The starting design was a 77-residue helical minibinder directed at a DUF4252 domain-containing protein from Mucilaginibacter.

Target sequence: MKLLRLLLLLLLPFSTLHAQDTAVVKHQANLIAQATFKGDYETVIAYTHFRLVAMSGGKEKLRQLITERMKELKDQGITGFSGTIGTPGKFYLAGNELHCLLPEDIILTTSVGRYLSRSYLLGVSSDKGKNWTFLDVGSMSADILHQLLPNFNDDLKIPPPVKPEFLPN

Starting binder: MSKEEFFKKAAELMQAGNEKDLEKVAKEYAKEHPEEFGDDDDDDDDDDDDDDKVIVLLYLLNSPMFMIFLYIYAHNQ

This is the structural model for those sequences.
Amino acid sequence: MKLLRLLLLLLLPFSTLHAQDTAVVKHQANLIAQATFKGDYETVIAYTHFRLVAMSGGKEKLRQLITERMKELKDQGITGFSGTIGTPGKFYLAGNELHCLLPEDIILTTSVGRYLSRSYLLGVSSDKGKNWTFLDVGSMSADILHQLLPNFNDDLKIPPPVKPEFLPN
Amino acid sequence: MSKEEFFKKAAELMQAGNEKDLEKVAKEYAKEHPEEFGDDDDDDDDDDDDDDKVIVLLYLLNSPMFMIFLYIYAHNQ
């Protein structure tokens, strides 16, 4: 009986480690989201899935593209971005990767009010959930998704996009 | 087409849910405007690079922040 109790105590730390896998992906999703909102594009790119970075022509090219798109938003009168990351979905096995869908709510501030967009981050881990990178997939076509993620598990269902909602002041 | 015309057409196609025509228009725009994608020196015959630029353009257009912009753009014209 004492040897069996000792063996059970040795197993408990492994169970608590696995129970925290969704906490890690949610934390890292918040890191890329906050970096986006404050314009820390070095951090945004560090948490961006590597195939998008490669398809962009590398980190510096992707940084230029993001900077130009953010400049276009600001030139059109958008003054602020904020948002929240929702509850992570279950993990899907996708080849050698784990995939995890996270809801995100984005609030975009203009001179006439705020707009809410509901979207989704797809987290991708190649090291069993220790480190995650992300793609925004909320309105991505299946063809583009499979080109970015050849091993994508189609059992992971991405909800259809909804149109932005105006939030009265 | 111009950048302004592209944004207007992209917003209309996204609002209509017409993903195939949006991809087609984005491909045409990216071929006409290689300078916007930082590929100024590439005289590469490899068609895969052009497809990569289309994928990146479509990804950026479909971001939630840019979708809000296109939605506002379409309604303020």
């Amino acid at each position: 009986m004492k040897l069996l109790r000792l063996l059970l105590l040795l197993l408990l730390p492994f169970s608590t480690l696995h129970a925290q896998d969704t906490a890690v992906v949610k934390h890292q999703a918040n890191l890329i989201a906050q970096a986006t909102f404050k314009g820390d594009y070095e951090t945004v790119i560090a948490y961006t899935h590597f195939r998008l970075v490669a398809m962009s022509g590398g980190k510096e090219k992707l940084r230029q593209l993001i900077t130009e798109r953010m400049k276009e938003l600001k030139d059109q009168g958008i003054t602020g971005f904020s948002g929240t990351i929702g509850t992570p979905g279950k993990f899907y096995l996708a080849g050698n990767e784990l995939h995890c869908l996270l809801p995100e709510d984005i609030i975009l501030t203009t001179s006439v009010g705020r707009y809410l967009s509901r979207s989704y981050l797809l987290g991708v881990s190649s090291d069993k959930g220790k480190n995650w990178t992300f793609l925004d997939v909320g309105s991505m076509s299946a063809d583009i998704l499979h080109q970015l993620l050849p091993n994508f598990n189609d059992d992971l269902k991405i909800p259809p996009p909804v149109k932005p909602e105006f939030l009265p002041n | 087409m111009s950048k302004e015309e592209f944004f207007k057409k992209a917003a209309e196609l996204m609002q209509a849910g017409n993903e195939k025509d949006l991809e087609k228009v984005a491909k045409e725009y990216a071929k006409e405007h290689p300078e916007e994608f930082g590929d100024d020196d590439d005289d590469d015959d490899d068609d895969d690079d052009d497809d990569d630029k289309v994928i990146v353009l479509l990804y950026l257009l479909n971001s939630p922040m840019f979708m809000i912009f296109l939605y506002i753009y379409a309604h303020n014209q």

Binder helix 3 lay against target M55, M140 and I144, while helix 4 covered a largely hydrophobic surface that included target L73, F81, I106 and Y115. Helices 1 and 2 and a loop added peripheral contacts. Every structure and binding effect described here was computed, not measured. Each variant was made from the incumbent, the best design up to that point, and mutations always refer to binder residues.

## Variant 1: V56→F + Y59→I

In helix 3, V56 touched target M55 and S56, while Y59 lay against target L52, L135, D136 and M140 and hydrogen-bonded to the D136 backbone. The variant scored below the starting design. It could not be placed reliably on the target. Crowding by phenylalanine or loss of the tyrosine's ring and hydroxyl may have been responsible.

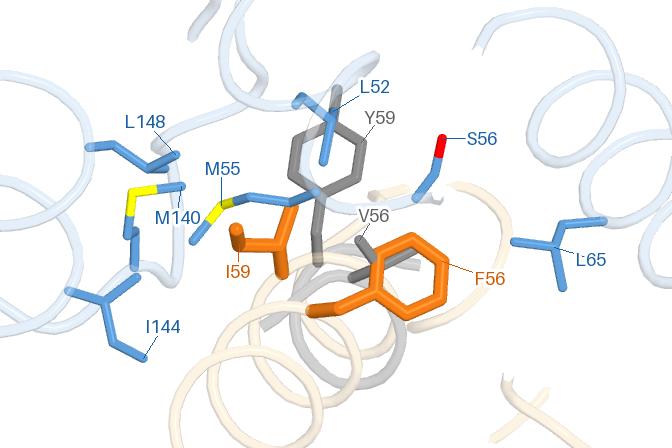
V56→F + Y59→I near target L52, M55, S56 and M140, with old side chains gray, new ones orange and target residues blue. The close-ups each come from a single predicted structure, whose polar contacts are dashed; the description keeps to bonds found in a majority of the models.

## Variant 2: E19→T + F37→V

E19 in helix 2 rested on target S141, and the binder's loop residue F37 on target L65. Predicted affinity was essentially unchanged, and the pair was dropped. T19 had no lasting contact and V37 only grazed L65. New contacts may have compensated: binder E23 hydrogen-bonded to target S141, and binder L60 reached L65.

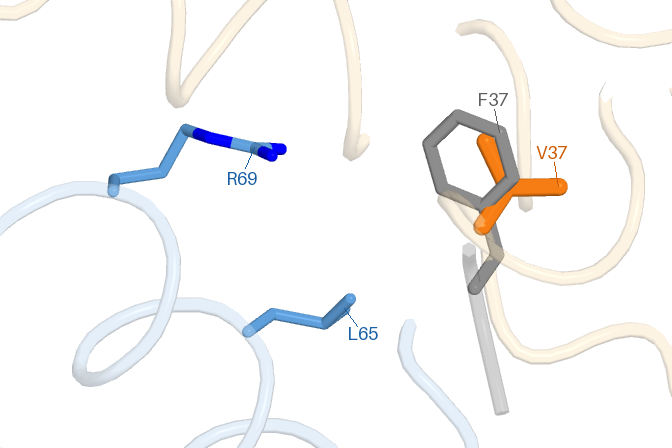
F37→V beside target L65 and R69.

## Variant 3: F7→H

F7 in helix 1 leaned on target E72. With histidine there, the design scored about level with the incumbent, which stayed. H7 hardly reached E72, and binder L60 again met target L65. The phenyl ring's contact apparently contributed little.

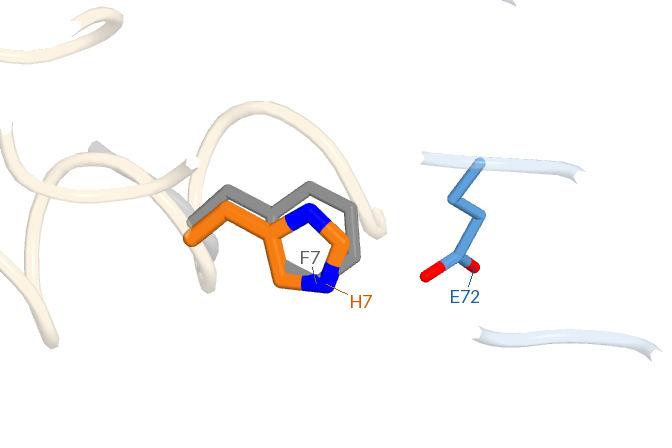
F7→H beside target E72.

## Variant 4: F66→Y

F66 in helix 4 lay against target R69 and L73. Adding a hydroxyl made no appreciable difference to predicted affinity, and the mutation was not kept. Y66 retained both contacts and hydrogen-bonded to target E72. Such a bond may only repay the cost of taking its partners away from water.

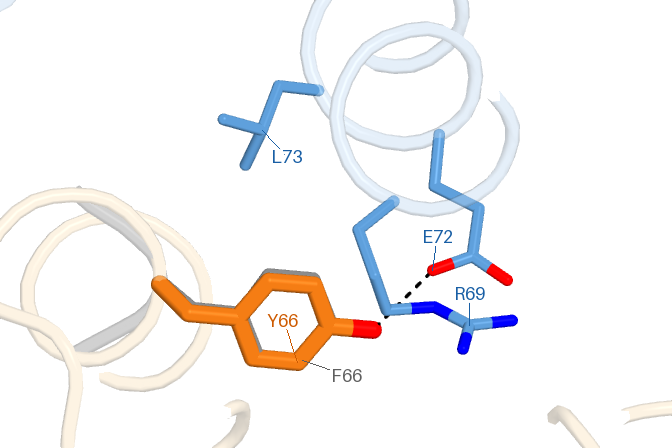
F66→Y among target R69, E72 and L73.

## Variant 5: M67→R

M67 in helix 4 only brushed target S139. Predicted affinity increased, and this variant became the incumbent. R67 pressed against S139 and hydrogen-bonded to it, while binder L60 gained contact with target L65, and binder Y71 traded target K163 for Y115. A long hydrogen-bond donor probably suited this polar loop residue better than methionine did.

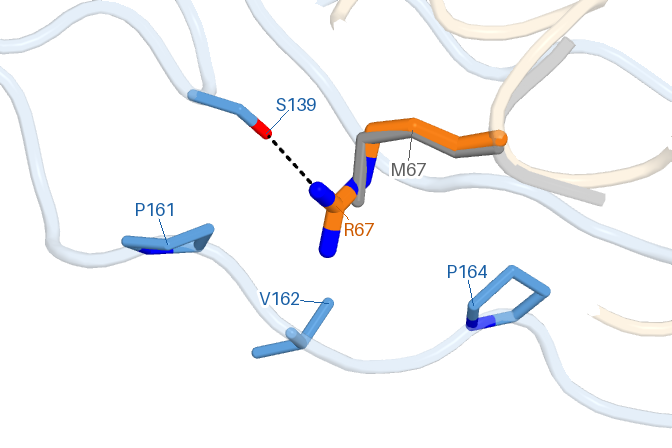
M67→R near target S139, P161, V162 and P164.

## Variant 6: D52→E

D52 in helix 3 touched target M55. The longer acid scored on a par with the incumbent and was set aside. E52 made the same contact, suggesting that an extra methylene offered nothing useful here.

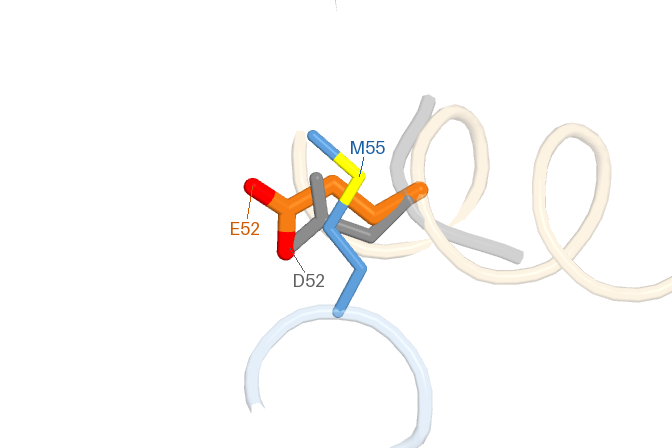
D52→E beside target M55.

## Variant 7: Y59→I + R67→Y

Y59 sat among target L52, L135 and M140 and hydrogen-bonded to target D136, while R67 bonded to target S139. Predicted affinity decreased sharply. No dependable binding pose emerged. Either mutation could have done the damage, although a second loss involving Y59→I was consistent with that tyrosine being an anchor.

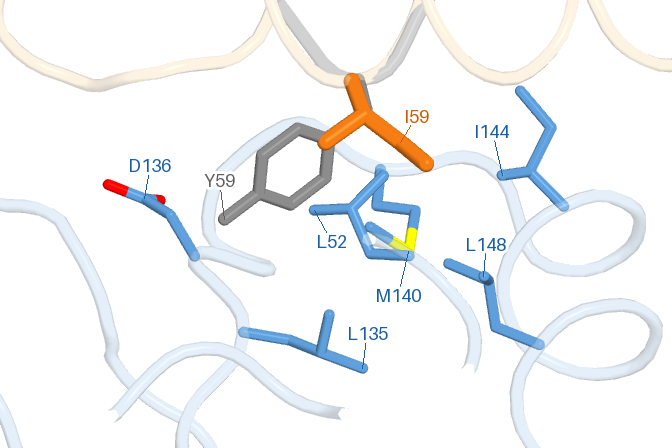
Y59→I among target L52, L135, D136 and M140.

## Variant 8: S63→T

S63, in the link between helices 3 and 4, made only glancing contact with target D136. The variant scored above the incumbent and replaced it. T63 settled against D136, so its added methyl group may have filled a small gap or steadied the turn.

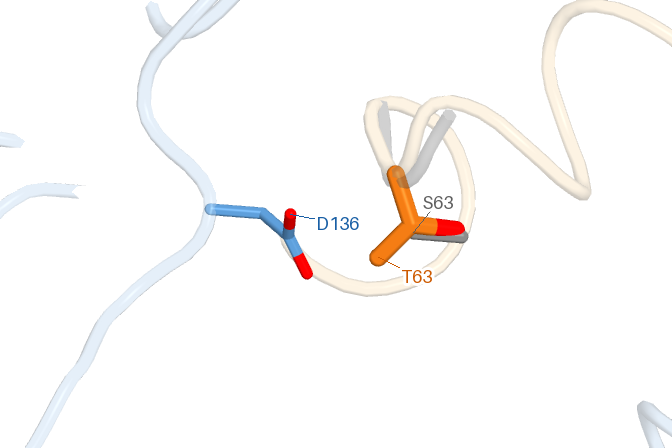
S63→T beside target D136.

## Variant 9: M65→I

M65 in helix 4 reached into a pocket formed by target T36, F37, M70, L73, F81, I106 and L108. Predicted affinity held steady, and methionine stayed. The shorter, branched I65 kept only L73 and L108. A new backbone hydrogen bond between binder Q15 and target K163 may have offset the loss, or filling this pocket mattered less than it appeared.

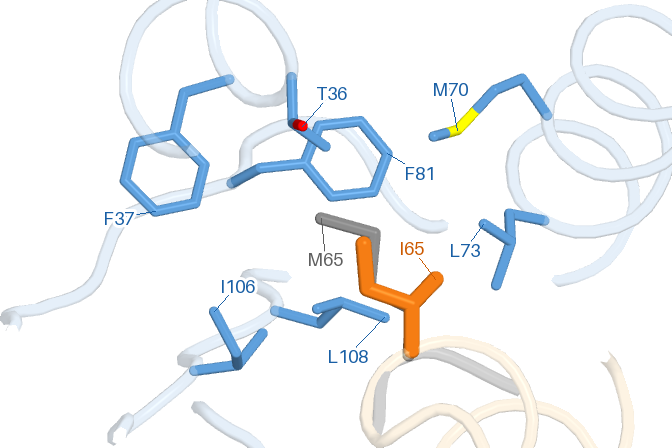
M65→I among target T36, M70, L73, F81 and L108.

## Variant 10: L58→Y

L58 in helix 3 rested on target I144. Tyrosine increased predicted affinity and was carried forward. Y58 still lay on I144, but other contacts shifted: binder Q15 formed a backbone hydrogen bond with target K163, binder E19 moved from target S141 to P161, and binder E23 bonded to S141. The larger ring may have adjusted how helices 1 and 2 met the target.

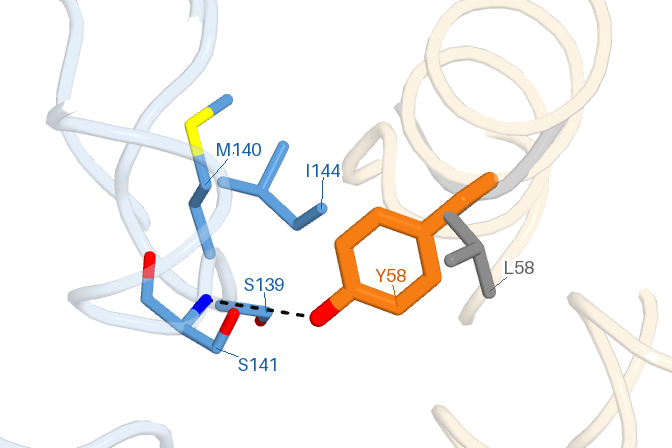
L58→Y near target S139, M140, S141 and I144.

## Variant 11: F66→Y + R67→E

F66 touched target R69, and R67 held its hydrogen bond to target S139. This pair scored far below the incumbent, and its placement was too uncertain to interpret. Since F66→Y alone had been neutral in an earlier background, R67→E was the likelier cause. Glutamate reversed the charge, shortened the reach and removed a hydrogen-bond donor.

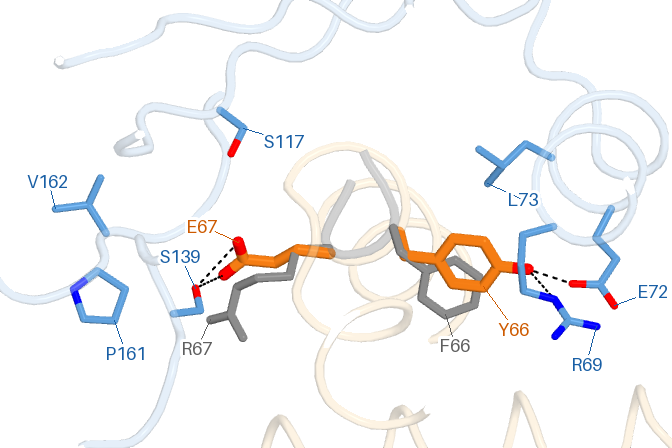
F66→Y + R67→E near target R69, E72, L73 and S139.

## Variant 12: M65→E + I68→A

M65 contacted target T36, M70, L73, F81 and L108; one turn along, I68 contacted target I106, L108, Y115, S117 and P164. Predicted affinity barely moved, and neither mutation was kept. E65 lay against F81 and I106, close to the like charge of target D136, and A68 retained L108 and P164. Binder N62 gained a hydrogen bond to the target S139 backbone, but the contacts did not readily explain why such drastic changes were tolerated.

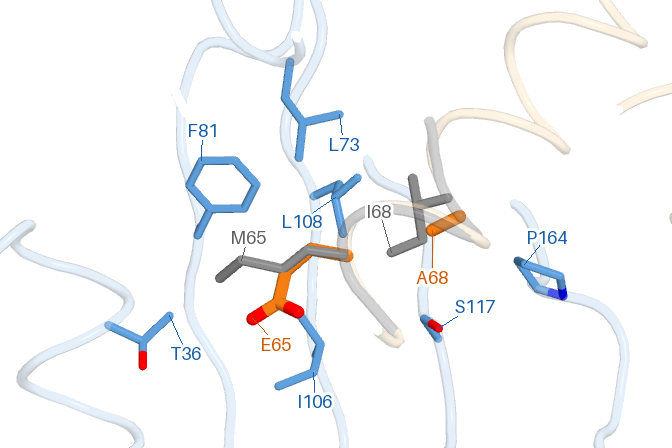
M65→E + I68→A among target F81, I106, L108 and P164.

## Variant 13: F7→H + D51→N

F7 by now only skimmed target E72, and D51 in helix 3 had no stable partner on the target. The variant scored above the incumbent, and both mutations were adopted. N51 hydrogen-bonded to target Q147, H7 made no persistent contact, and binder N62 bonded to the target S139 backbone. F7→H alone had earlier been neutral, so the gain probably came from N51, whose amide could donate as well as accept hydrogen bonds.

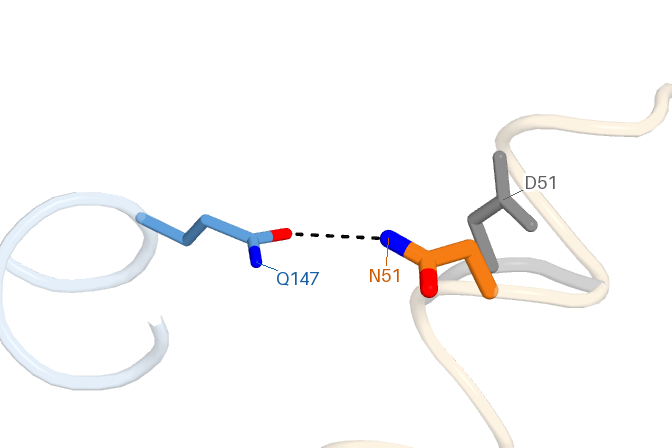
D51→N beside target Q147.

## Variant 14: E19→S

E19 lay against target P161. Serine brought a large decrease in predicted affinity. S19 merely grazed target S141, binder M14 lost target P164, and binder Q15 lost its bond to target K163. Threonine had been tolerated in variant 2, before E19 reached P161, so the long side chain may have mattered only once this edge of the interface had formed.

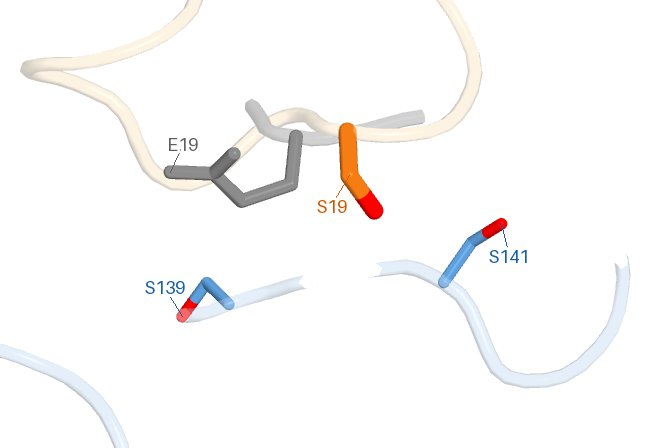
E19→S near target S139 and S141, with the old binder laid onto the new pose.

## Variant 15: K24→A

K24 in helix 2 made no sustained contact with the target. The variant scored about the same as the incumbent and was not retained. A24 was equally uninvolved, as expected for a position away from the interface.

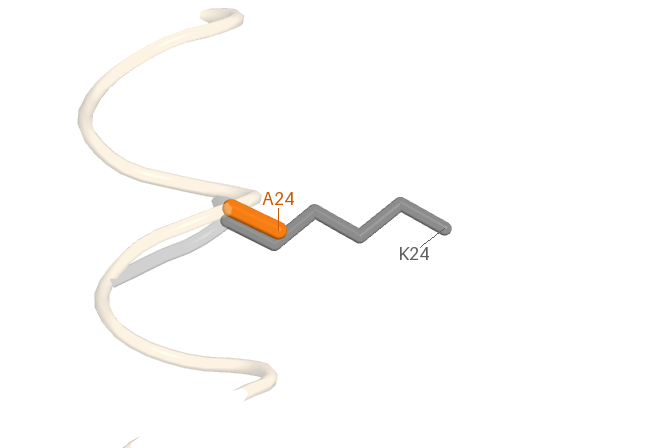
K24→A, with no target residue close enough to be drawn.

## Variant 16: Y71→H

Y71 in helix 4 spanned target Y115, P164, E165 and F166. Predicted affinity decreased steeply. H71 kept Y115 and P164 but lost E165 and F166, and binder I72 came away from target I78. The smaller, more polar ring probably could not cover the same stretch of surface.

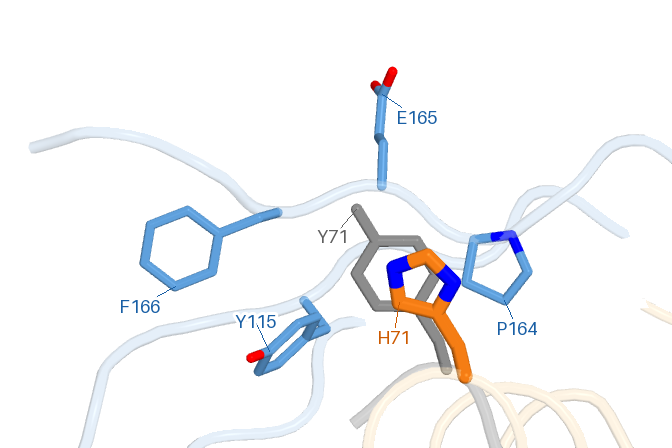
Y71→H among target Y115, P164, E165 and F166.

## Variant 17: P64→A

At the start of helix 4, P64 fitted against target I106, S119 and D136. Alanine scored far below the incumbent. A64 kept I106 and made backbone hydrogen bonds with target S117 and D136, but lost S119, while binder N62 lost its bond to target S139. Proline's ring probably supplied a shape and rigidity that the new bonds could not replace.

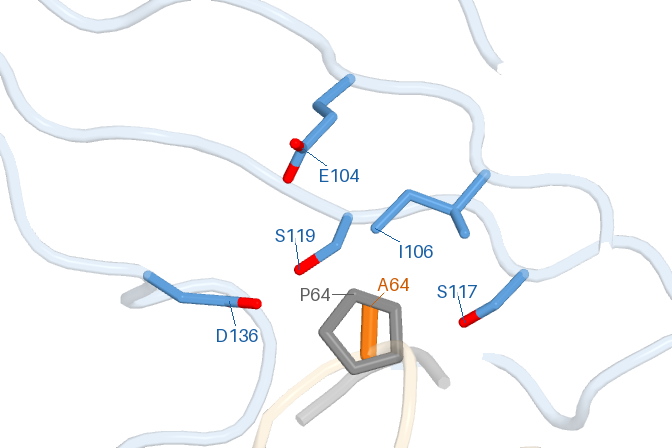
P64→A among target I106, S117, S119 and D136.

## Variant 18: E23→M

E23 in helix 2 hydrogen-bonded to target S141 and touched target I144, close to the negative charge of target D143. The result was a large decrease in predicted affinity. M23 kept only I144, and binder M14, Q15 and E19 lost their contacts with target P164, K163 and P161, respectively. The hydrogen bond seemed to help position this edge, outweighing any relief from charge repulsion.

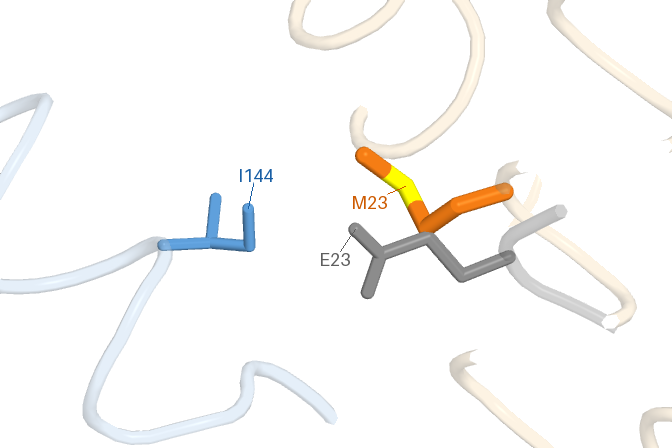
E23→M beside target I144, with the old binder laid onto the new pose.

## The final design and what the target wanted

The best design was variant 13, which scored far above the start and carried F7→H + D51→N + L58→Y + S63→T + M67→R.

Final binder: MSKEEFHKKAAELMQAGNEKDLEKVAKEYAKEHPEEFGDDDDDDDDDDDDNDKVIVLYYLLNTPMFRIFLYIYAHNQ

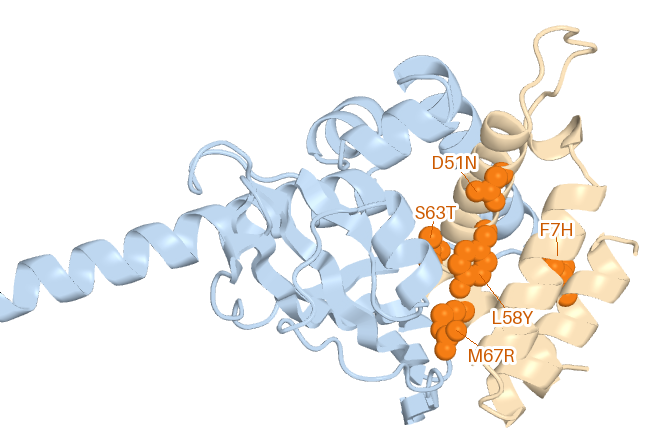
The final complex, with the target pale blue, the binder pale orange and side chains that differ from the start as orange spheres.

In the confidently modelled final interface, helices 3 and 4 formed a largely hydrophobic core bordered by hydrogen bonds. The predictions favored tyrosine at binder position 58 over target I144, tyrosine at 71 across target Y115 and P164 to F166, and threonine followed by proline at 63 and 64 beside target D136. Binder Y59 also appeared important, although it was never mutated alone.

Around that core, the predictions favored polar side chains able to reach a partner: arginine at 67 for target S139, glutamate at 23 for target S141 and probably asparagine at 51 for target Q147. They also favored keeping binder E19 once it lay on target P161.

Binder positions 7, 24, 52, 65, 66 and 68 tolerated substitution without a clear gain. The changes to avoid, by these predictions, were shrinking the ring at 71, removing the proline at 64, shortening E19 or making E23 nonpolar in the final arrangement, and probably replacing Y59 with an aliphatic residue or R67 with an acid.